Client: The target is a hemerythrin-like domain-containing protein from Burkholderiales.

Its sequence is: MNIDKFKTDHVAILSGIQRLRDLTQLGVAASDEIATALVKFSTTIRLHLAAEDKFLYPSLEKSQDPQVVALSRRFENEMADIASRFMTFARNWNLGAKIAADFDGFRRAANLTLKPVWDRMQQENREFYPRIEAS

The starting minibinder is: SQLEKDIEKSVDKLAEEAAGFGKEKPDKTDEDLDKWIYKKQVDIINARLLLVSEDPEKMKEELKKLRKELLGE

Folding the sequences together gives this model.
Amino acid sequence: MNIDKFKTDHVAILSGIQRLRDLTQLGVAASDEIATALVKFSTTIRLHLAAEDKFLYPSLEKSQDPQVVALSRRFENEMADIASRFMTFARNWNLGAKIAADFDGFRRAANLTLKPVWDRMQQENREFYPRIEAS
Amino acid sequence: SQLEKDIEKSVDKLAEEAAGFGKEKPDKTDEDLDKWIYKKQVDIINARLLLVSEDPEKMKEELKKLRKELLGE
């Protein structure tokens, strides 16, 4: 199965996290830019997840390799909580005024939310996608 | 591809429009903003899924159902 588009999506997601971190280091003065970047980033995440749900996971359920099927189901199940927490975070902070009103709260929520997304993308790149490509 | 670039433009445009939302619509609530963003995101997602689909007519019907479910219509 060709997964190059999913890998490209991961590059965009990792870059989006870095952009959000860089903007956040500028402080509360960047709140409008952070909110704009967050709305863009959440849209990118939704596009990636939708492609996985419509194309990737259904294709992997048909794999003749039961280890691929089991790995795919585990990864899909674990994503649900990560995605849900991220979407709540993105909704709570989708406007510069919200971020500026509680910048410390934003920073704490971002740290708790973005690291799991980053770690998940790296895990997929190192463990999931190579196994799919080998099958 | 040009299709991927068109989707990226839609994503950028949504983010820019969301940034101006409170300024242009001062009587709208945070909930109104959240719903507006989500509706726009769903439309972008469905457009991309349709563009990459191998069976566009079947996908179009599936996306109509999905949109109704996601938006509560």

Consultant: All structures and changes in binding discussed here are computed predictions, not laboratory measurements.

Client: Round 1 puts L14->Y in the binder's first helix and L33->F in its second. What happens?

Consultant: Predicted affinity decreases sharply. Binder L14 only grazes target V39 and T43, while L33 rests against target N94 and L95. The variant has no reliable bound arrangement, so its contacts are unknown. The rings may be too bulky, but neither can be blamed individually. The starting design remains the reference, meaning the best so far.

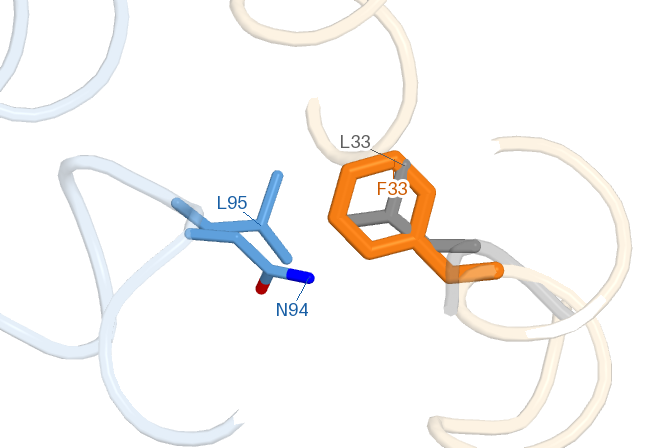
Binder L33->F beside target N94 and L95, with the old side chain gray, the new one orange and target residues blue. Throughout, dashed lines are the polar contacts of just the one model drawn; the description keeps to bonds found in a majority of the models.

Client: What about round 2, with A47->L and R48->Y in the second helix?

Consultant: Predicted affinity increases, and both substitutions enter the reference. Binder R48 lies against target L47 but near the similarly positive K5. Tyrosine instead packs against target K5, L47 and A51 and hydrogen bonds to D9. Less repulsion and better packing plausibly help. Binder position 47 makes no lasting target contact with either side chain, though its leucine could contribute indirectly.

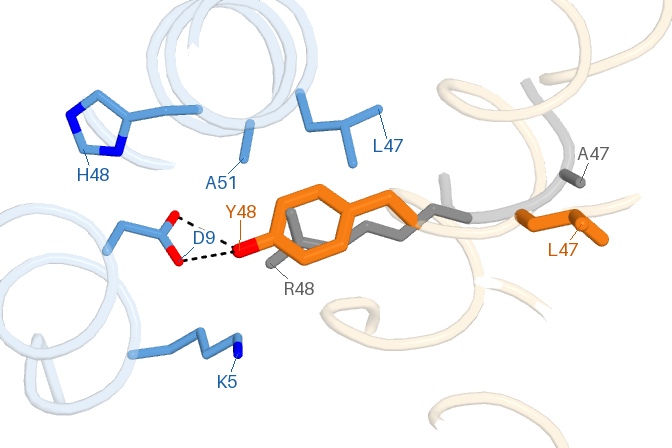
Binder R48->Y and A47->L, with target K5, D9, L47, H48 and A51.

Client: Round 3 stays on that helix with Q41->F and V52->I. How does it fare?

Consultant: There is a large decrease in predicted affinity. Binder Q41 hydrogen bonds to target S42, T43 and R46, and V52 touches target F55. The variant cannot be placed with confidence. Phenylalanine's side chain cannot form those hydrogen bonds, which is a likely cause, although the isoleucine may also matter.

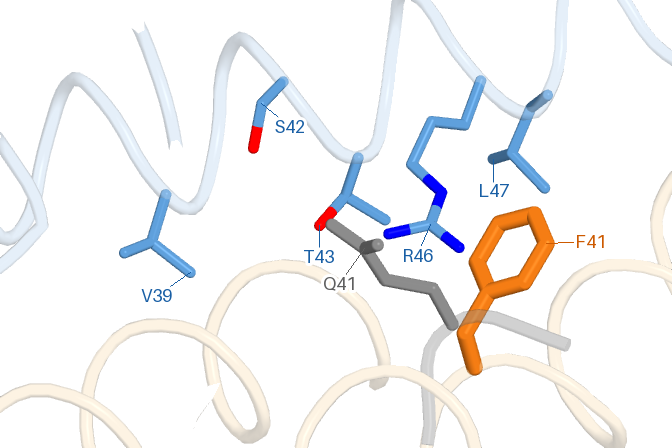
Binder Q41->F among target V39, S42, T43, R46 and L47.

Client: And V11->A with A15->L, on the first helix, in round 4?

Consultant: Predicted affinity decreases steeply. Binder V11 sits against target K40 and T43, which alanine no longer holds. Leucine at 15 keeps the contact with target K40 and adds T43, but the salt bridge from binder D12 to target K40 disappears. Moving bulk along the helix apparently fails to replace the original fit.

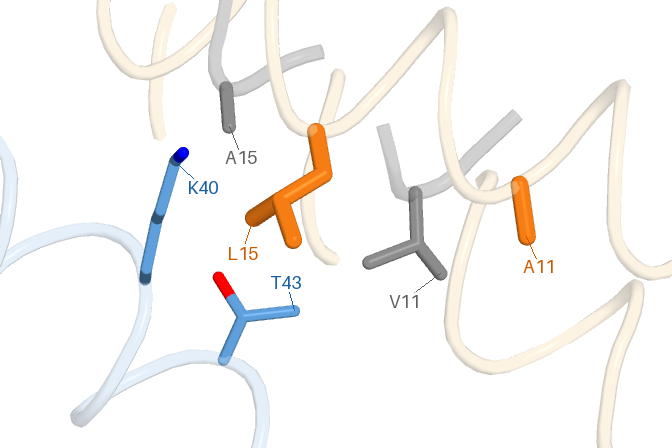
Binder A15->L and V11->A near target K40 and T43, with the old binder overlaid on the new pose.

Client: Round 5 combines I7->M in the first helix with D34->T in the second. What follows?

Consultant: The pair greatly decreases predicted affinity. Binder position 7 loses its faint contact with target L47. Threonine at 34 stays against target R91 and adds a hydrogen bond to N94. Elsewhere, binder Y48 loses its bond to target D9, and packing on target A50 and A51 is reduced. Those losses may outweigh the gains.

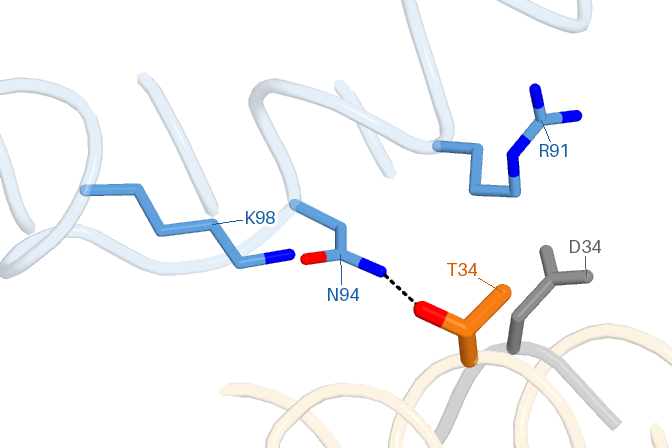
Binder D34->T with target R91, N94 and K98.

Client: What does D34->N do alone in round 6?

Consultant: Predicted affinity is essentially unchanged, so the reference keeps D34. Asparagine preserves the packing against target R91 and adds a hydrogen bond to N94. The negative charge seems dispensable here, and an extra hydrogen bond need not bring a benefit.

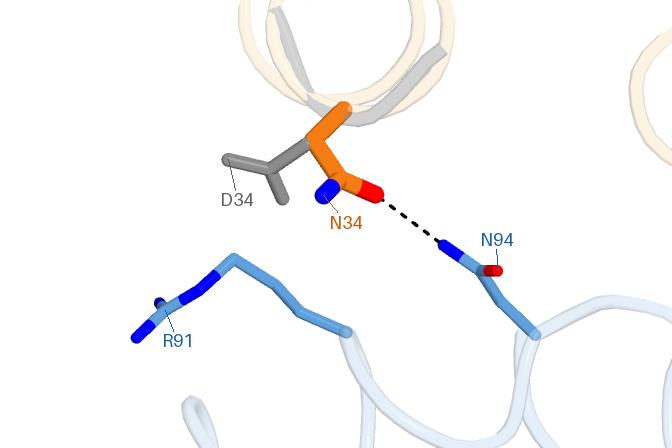
Binder D34->N next to target R91 and N94.

Client: Round 7 tries L33->I and Q41->L, both in the second helix. What is the result?

Consultant: Predicted affinity decreases by a wide margin. Isoleucine at 33 retains target L95 but loses N94. Leucine at 41 still lies against target T43 and R46, without glutamine's hydrogen bonds. This suggests that filling that polar site is not enough, though the two effects are not separated.

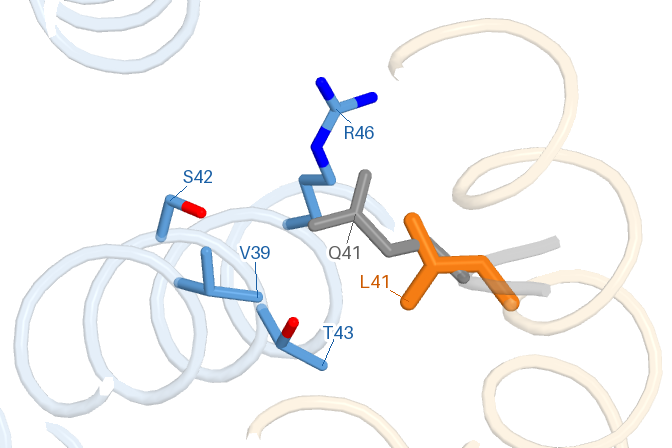
Binder Q41->L facing target V39, S42, T43 and R46.

Client: How about round 8, with A15->M in the first helix and I44->M in the second?

Consultant: It brings a large decrease in predicted affinity. Binder position 15 trades target K40 for T36 and V39. Binder I44 packs against target L47, whereas methionine only brushes T43 and L47. Binder V11 also loses target T43. The longer, flexible side chains may disturb how the helices sit.

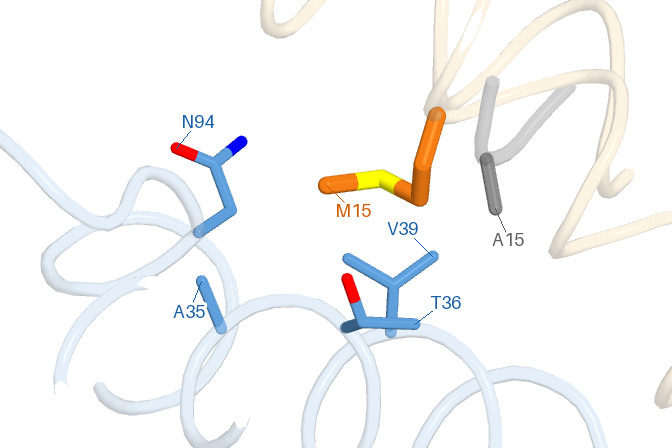
Binder A15->M near target A35, T36, V39 and N94, with the old binder overlaid on the new pose.

Client: Round 9 makes just Y48->I in the second helix. What happens?

Consultant: Predicted affinity decreases sharply, and here a single substitution is responsible. Tyrosine contacts target K5, L47 and A51 and hydrogen bonds to D9; with isoleucine, no dependable pose emerges. A short, branched, nonpolar side chain probably lacks both the reach and the polar tip this site favors.

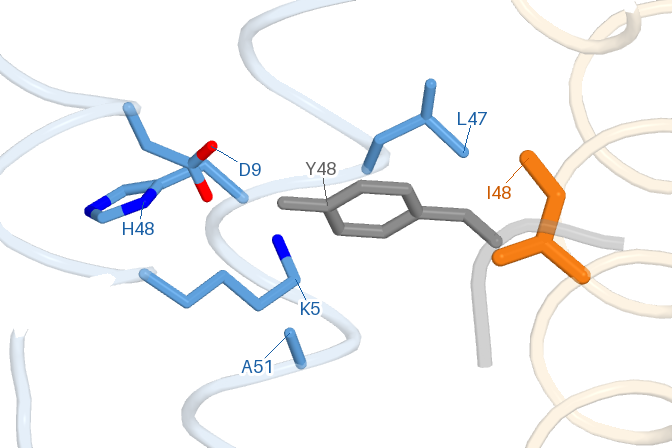
Binder Y48->I with target K5, D9, L47, H48 and A51.

Client: Round 10 pairs A15->S in the first helix with Y38->F in the second. How do they do?

Consultant: Predicted affinity holds about level, and neither is kept. Serine stays against target K40 and hydrogen bonds to its backbone. Phenylalanine rests on target R46 as tyrosine does. A small residue appears to suit position 15, and the hydroxyl at 38 seems unnecessary.

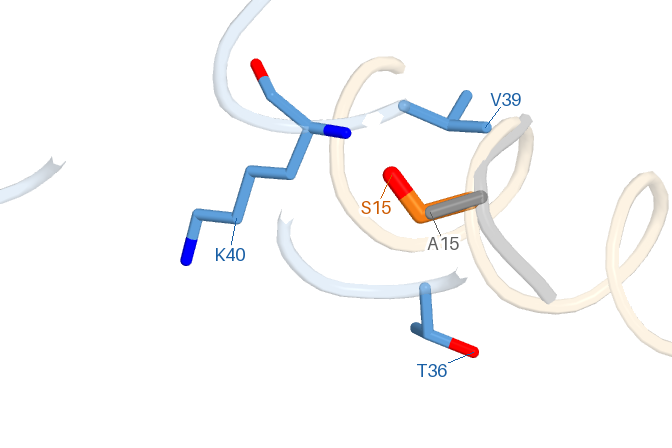
Binder A15->S beside target T36, V39 and K40.

Client: And N46->L, in the binder's second helix, for round 11?

Consultant: Predicted affinity increases, making this the new reference. Neither side chain has a persistent target contact, so contacts do not explain the gain. Leucine favors helices more than asparagine does and might stabilize the binder, but that is an inference.

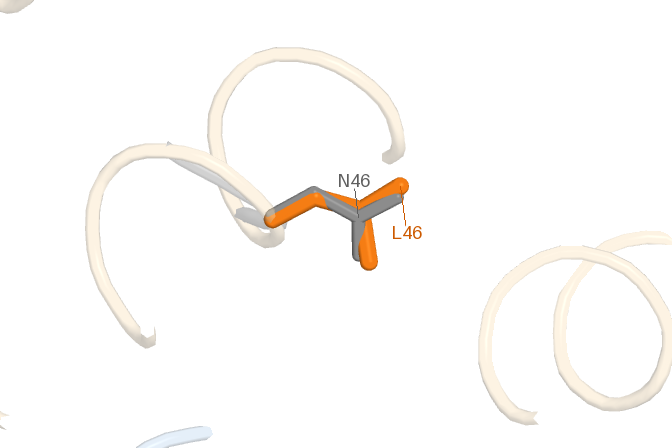
Binder N46->L, with no target residue near enough to show.

Client: Round 12 changes the first helix with I7->S and D12->L. What comes of it?

Consultant: Predicted affinity decreases greatly. In the reference, binder I7 skims target L47 and D12 forms a salt bridge with target K40. The variant's placement is uncertain. Leucine cannot keep that bridge, and serine removes hydrophobic bulk that might support the fold; either could matter.

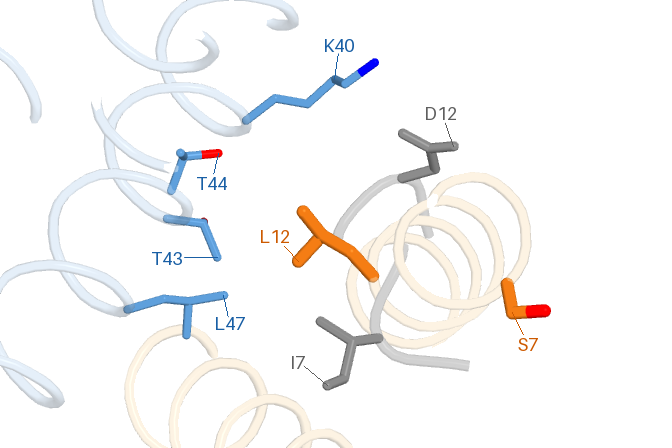
Binder D12->L and I7->S, overlaid on the earlier design's pose, with target K40, T43, T44 and L47.

Client: What about D34->N together with Y48->R in round 13?

Consultant: There is little change in predicted affinity, and the reference stands. Asparagine again adds a hydrogen bond to target N94. Arginine now forms a salt bridge with target D9, packs against target L47 and bonds to its backbone. Since D34->N alone is neutral, arginine seems able to replace tyrosine when it engages D9. That cautions against crediting round 2 to tyrosine alone.

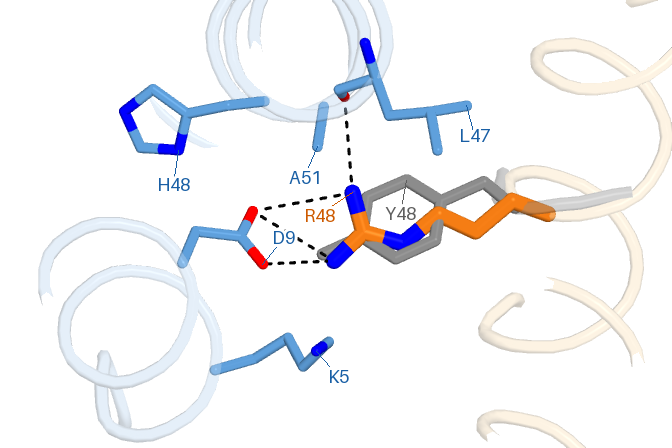
Binder Y48->R among target K5, D9, L47, H48 and A51.

Client: Round 14 places D27->G in a binder loop. What is the effect?

Consultant: Predicted affinity stays much the same. Neither residue steadily touches the target, and the loop apparently tolerates glycine's flexibility. The substitution is not carried forward.

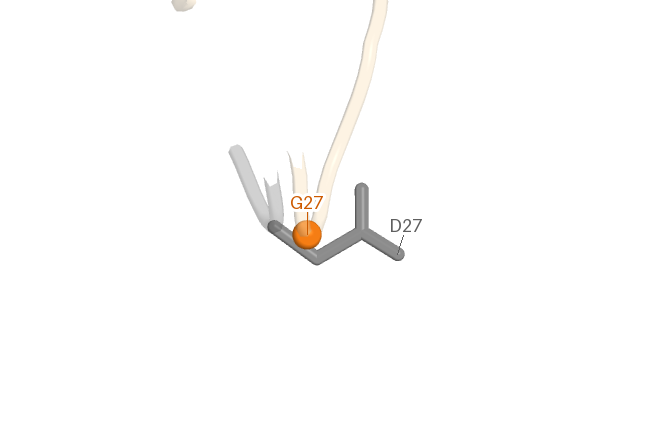
Binder D27->G, with no target residue within drawing range.

Client: Round 15 has G22->H in the first helix and L63->A in the third. How does it compare?

Consultant: An increase in predicted affinity brings both into the reference. Histidine lightly touches target L95, where glycine has no steady contact, and position 63 stays off the interface. Binder D34 gains a hydrogen bond to target N94, but the salt bridge from binder D30 to target K98 goes, along with some packing. These mixed changes neither explain the gain clearly nor single out one substitution.

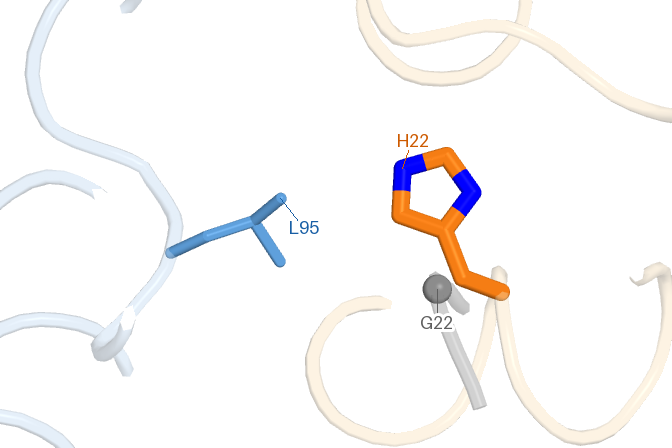
Binder G22->H near target L95.

Client: And round 16, with Q41->V and Y48->R in the second helix?

Consultant: Predicted affinity decreases. Valine keeps contact with target R46 but lacks glutamine's hydrogen bonds to S42, T43 and R46. Arginine pairs with target D9 and retains L47, giving up tyrosine's packing on K5 and A51. Because arginine is tolerated in round 13, losing glutamine is the likelier cause.

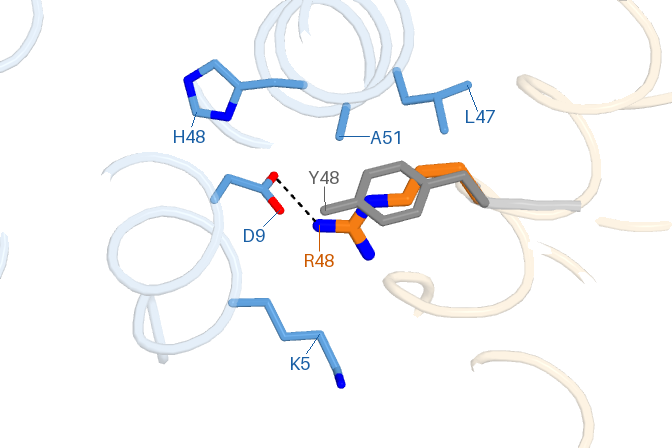
Binder Y48->R shown with target K5, D9, L47, H48 and A51.

Client: Round 17 makes I37->T in the same helix. What happens?

Consultant: Predicted affinity barely moves, and I37 stays. Isoleucine leans on target N94, while threonine has no stable target contact. That packing may matter little, or the return of binder D30's salt bridge with target K98 may compensate.

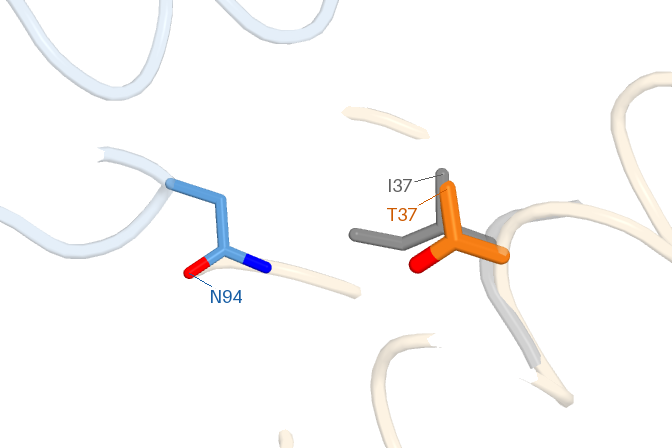
Binder I37->T beside target N94.

Client: Which design is best overall?

Consultant: The reference from round 15, carrying G22->H, N46->L, A47->L, R48->Y and L63->A. Its predicted affinity is far above the starting design's, and its interface is modelled with confidence.

Its sequence is: SQLEKDIEKSVDKLAEEAAGFHKEKPDKTDEDLDKWIYKKQVDIILLYLLLVSEDPEKMKEEAKKLRKELLGE

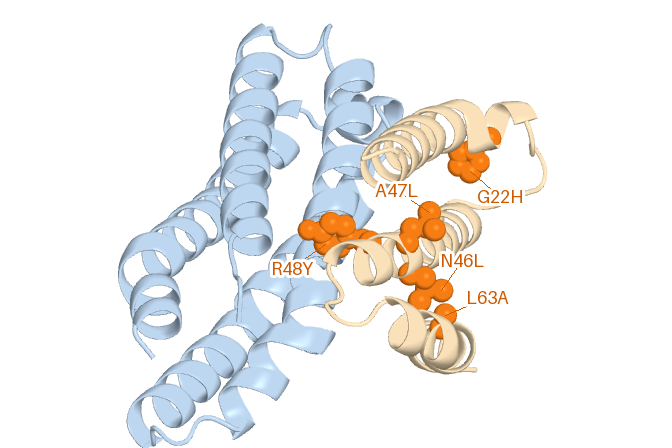
The final complex, with the target pale blue, the binder pale orange and side chains that differ from the start as orange spheres.

Client: So what does this target want from a binder?

Consultant: The predictions favor an interface carried mainly by the binder's second helix. Position 41 is best as glutamine, hydrogen bonding to target S42, T43 and R46. Position 48 suits a long side chain whose polar end reaches target D9, either tyrosine or a suitably placed arginine. Nearby, hydrophobic binder I44, I45, L49 and V52 cover target L47, A50, A51 and F55, and an aromatic ring at 38 meets target R46.

On the first helix, they favor V11, an acidic residue at 12 and a small one at 15, all around target K40. On the third, binder E62 pairs with target K54, though its importance is untested. Positions with little or no target contact also deserve attention, as leucine at binder position 46 shows.

The predictions argue against isoleucine at 48. They also discourage nonpolar residues at 41, bulk at 15 and removing the charge at 12, although those lessons come from paired substitutions and are less certain.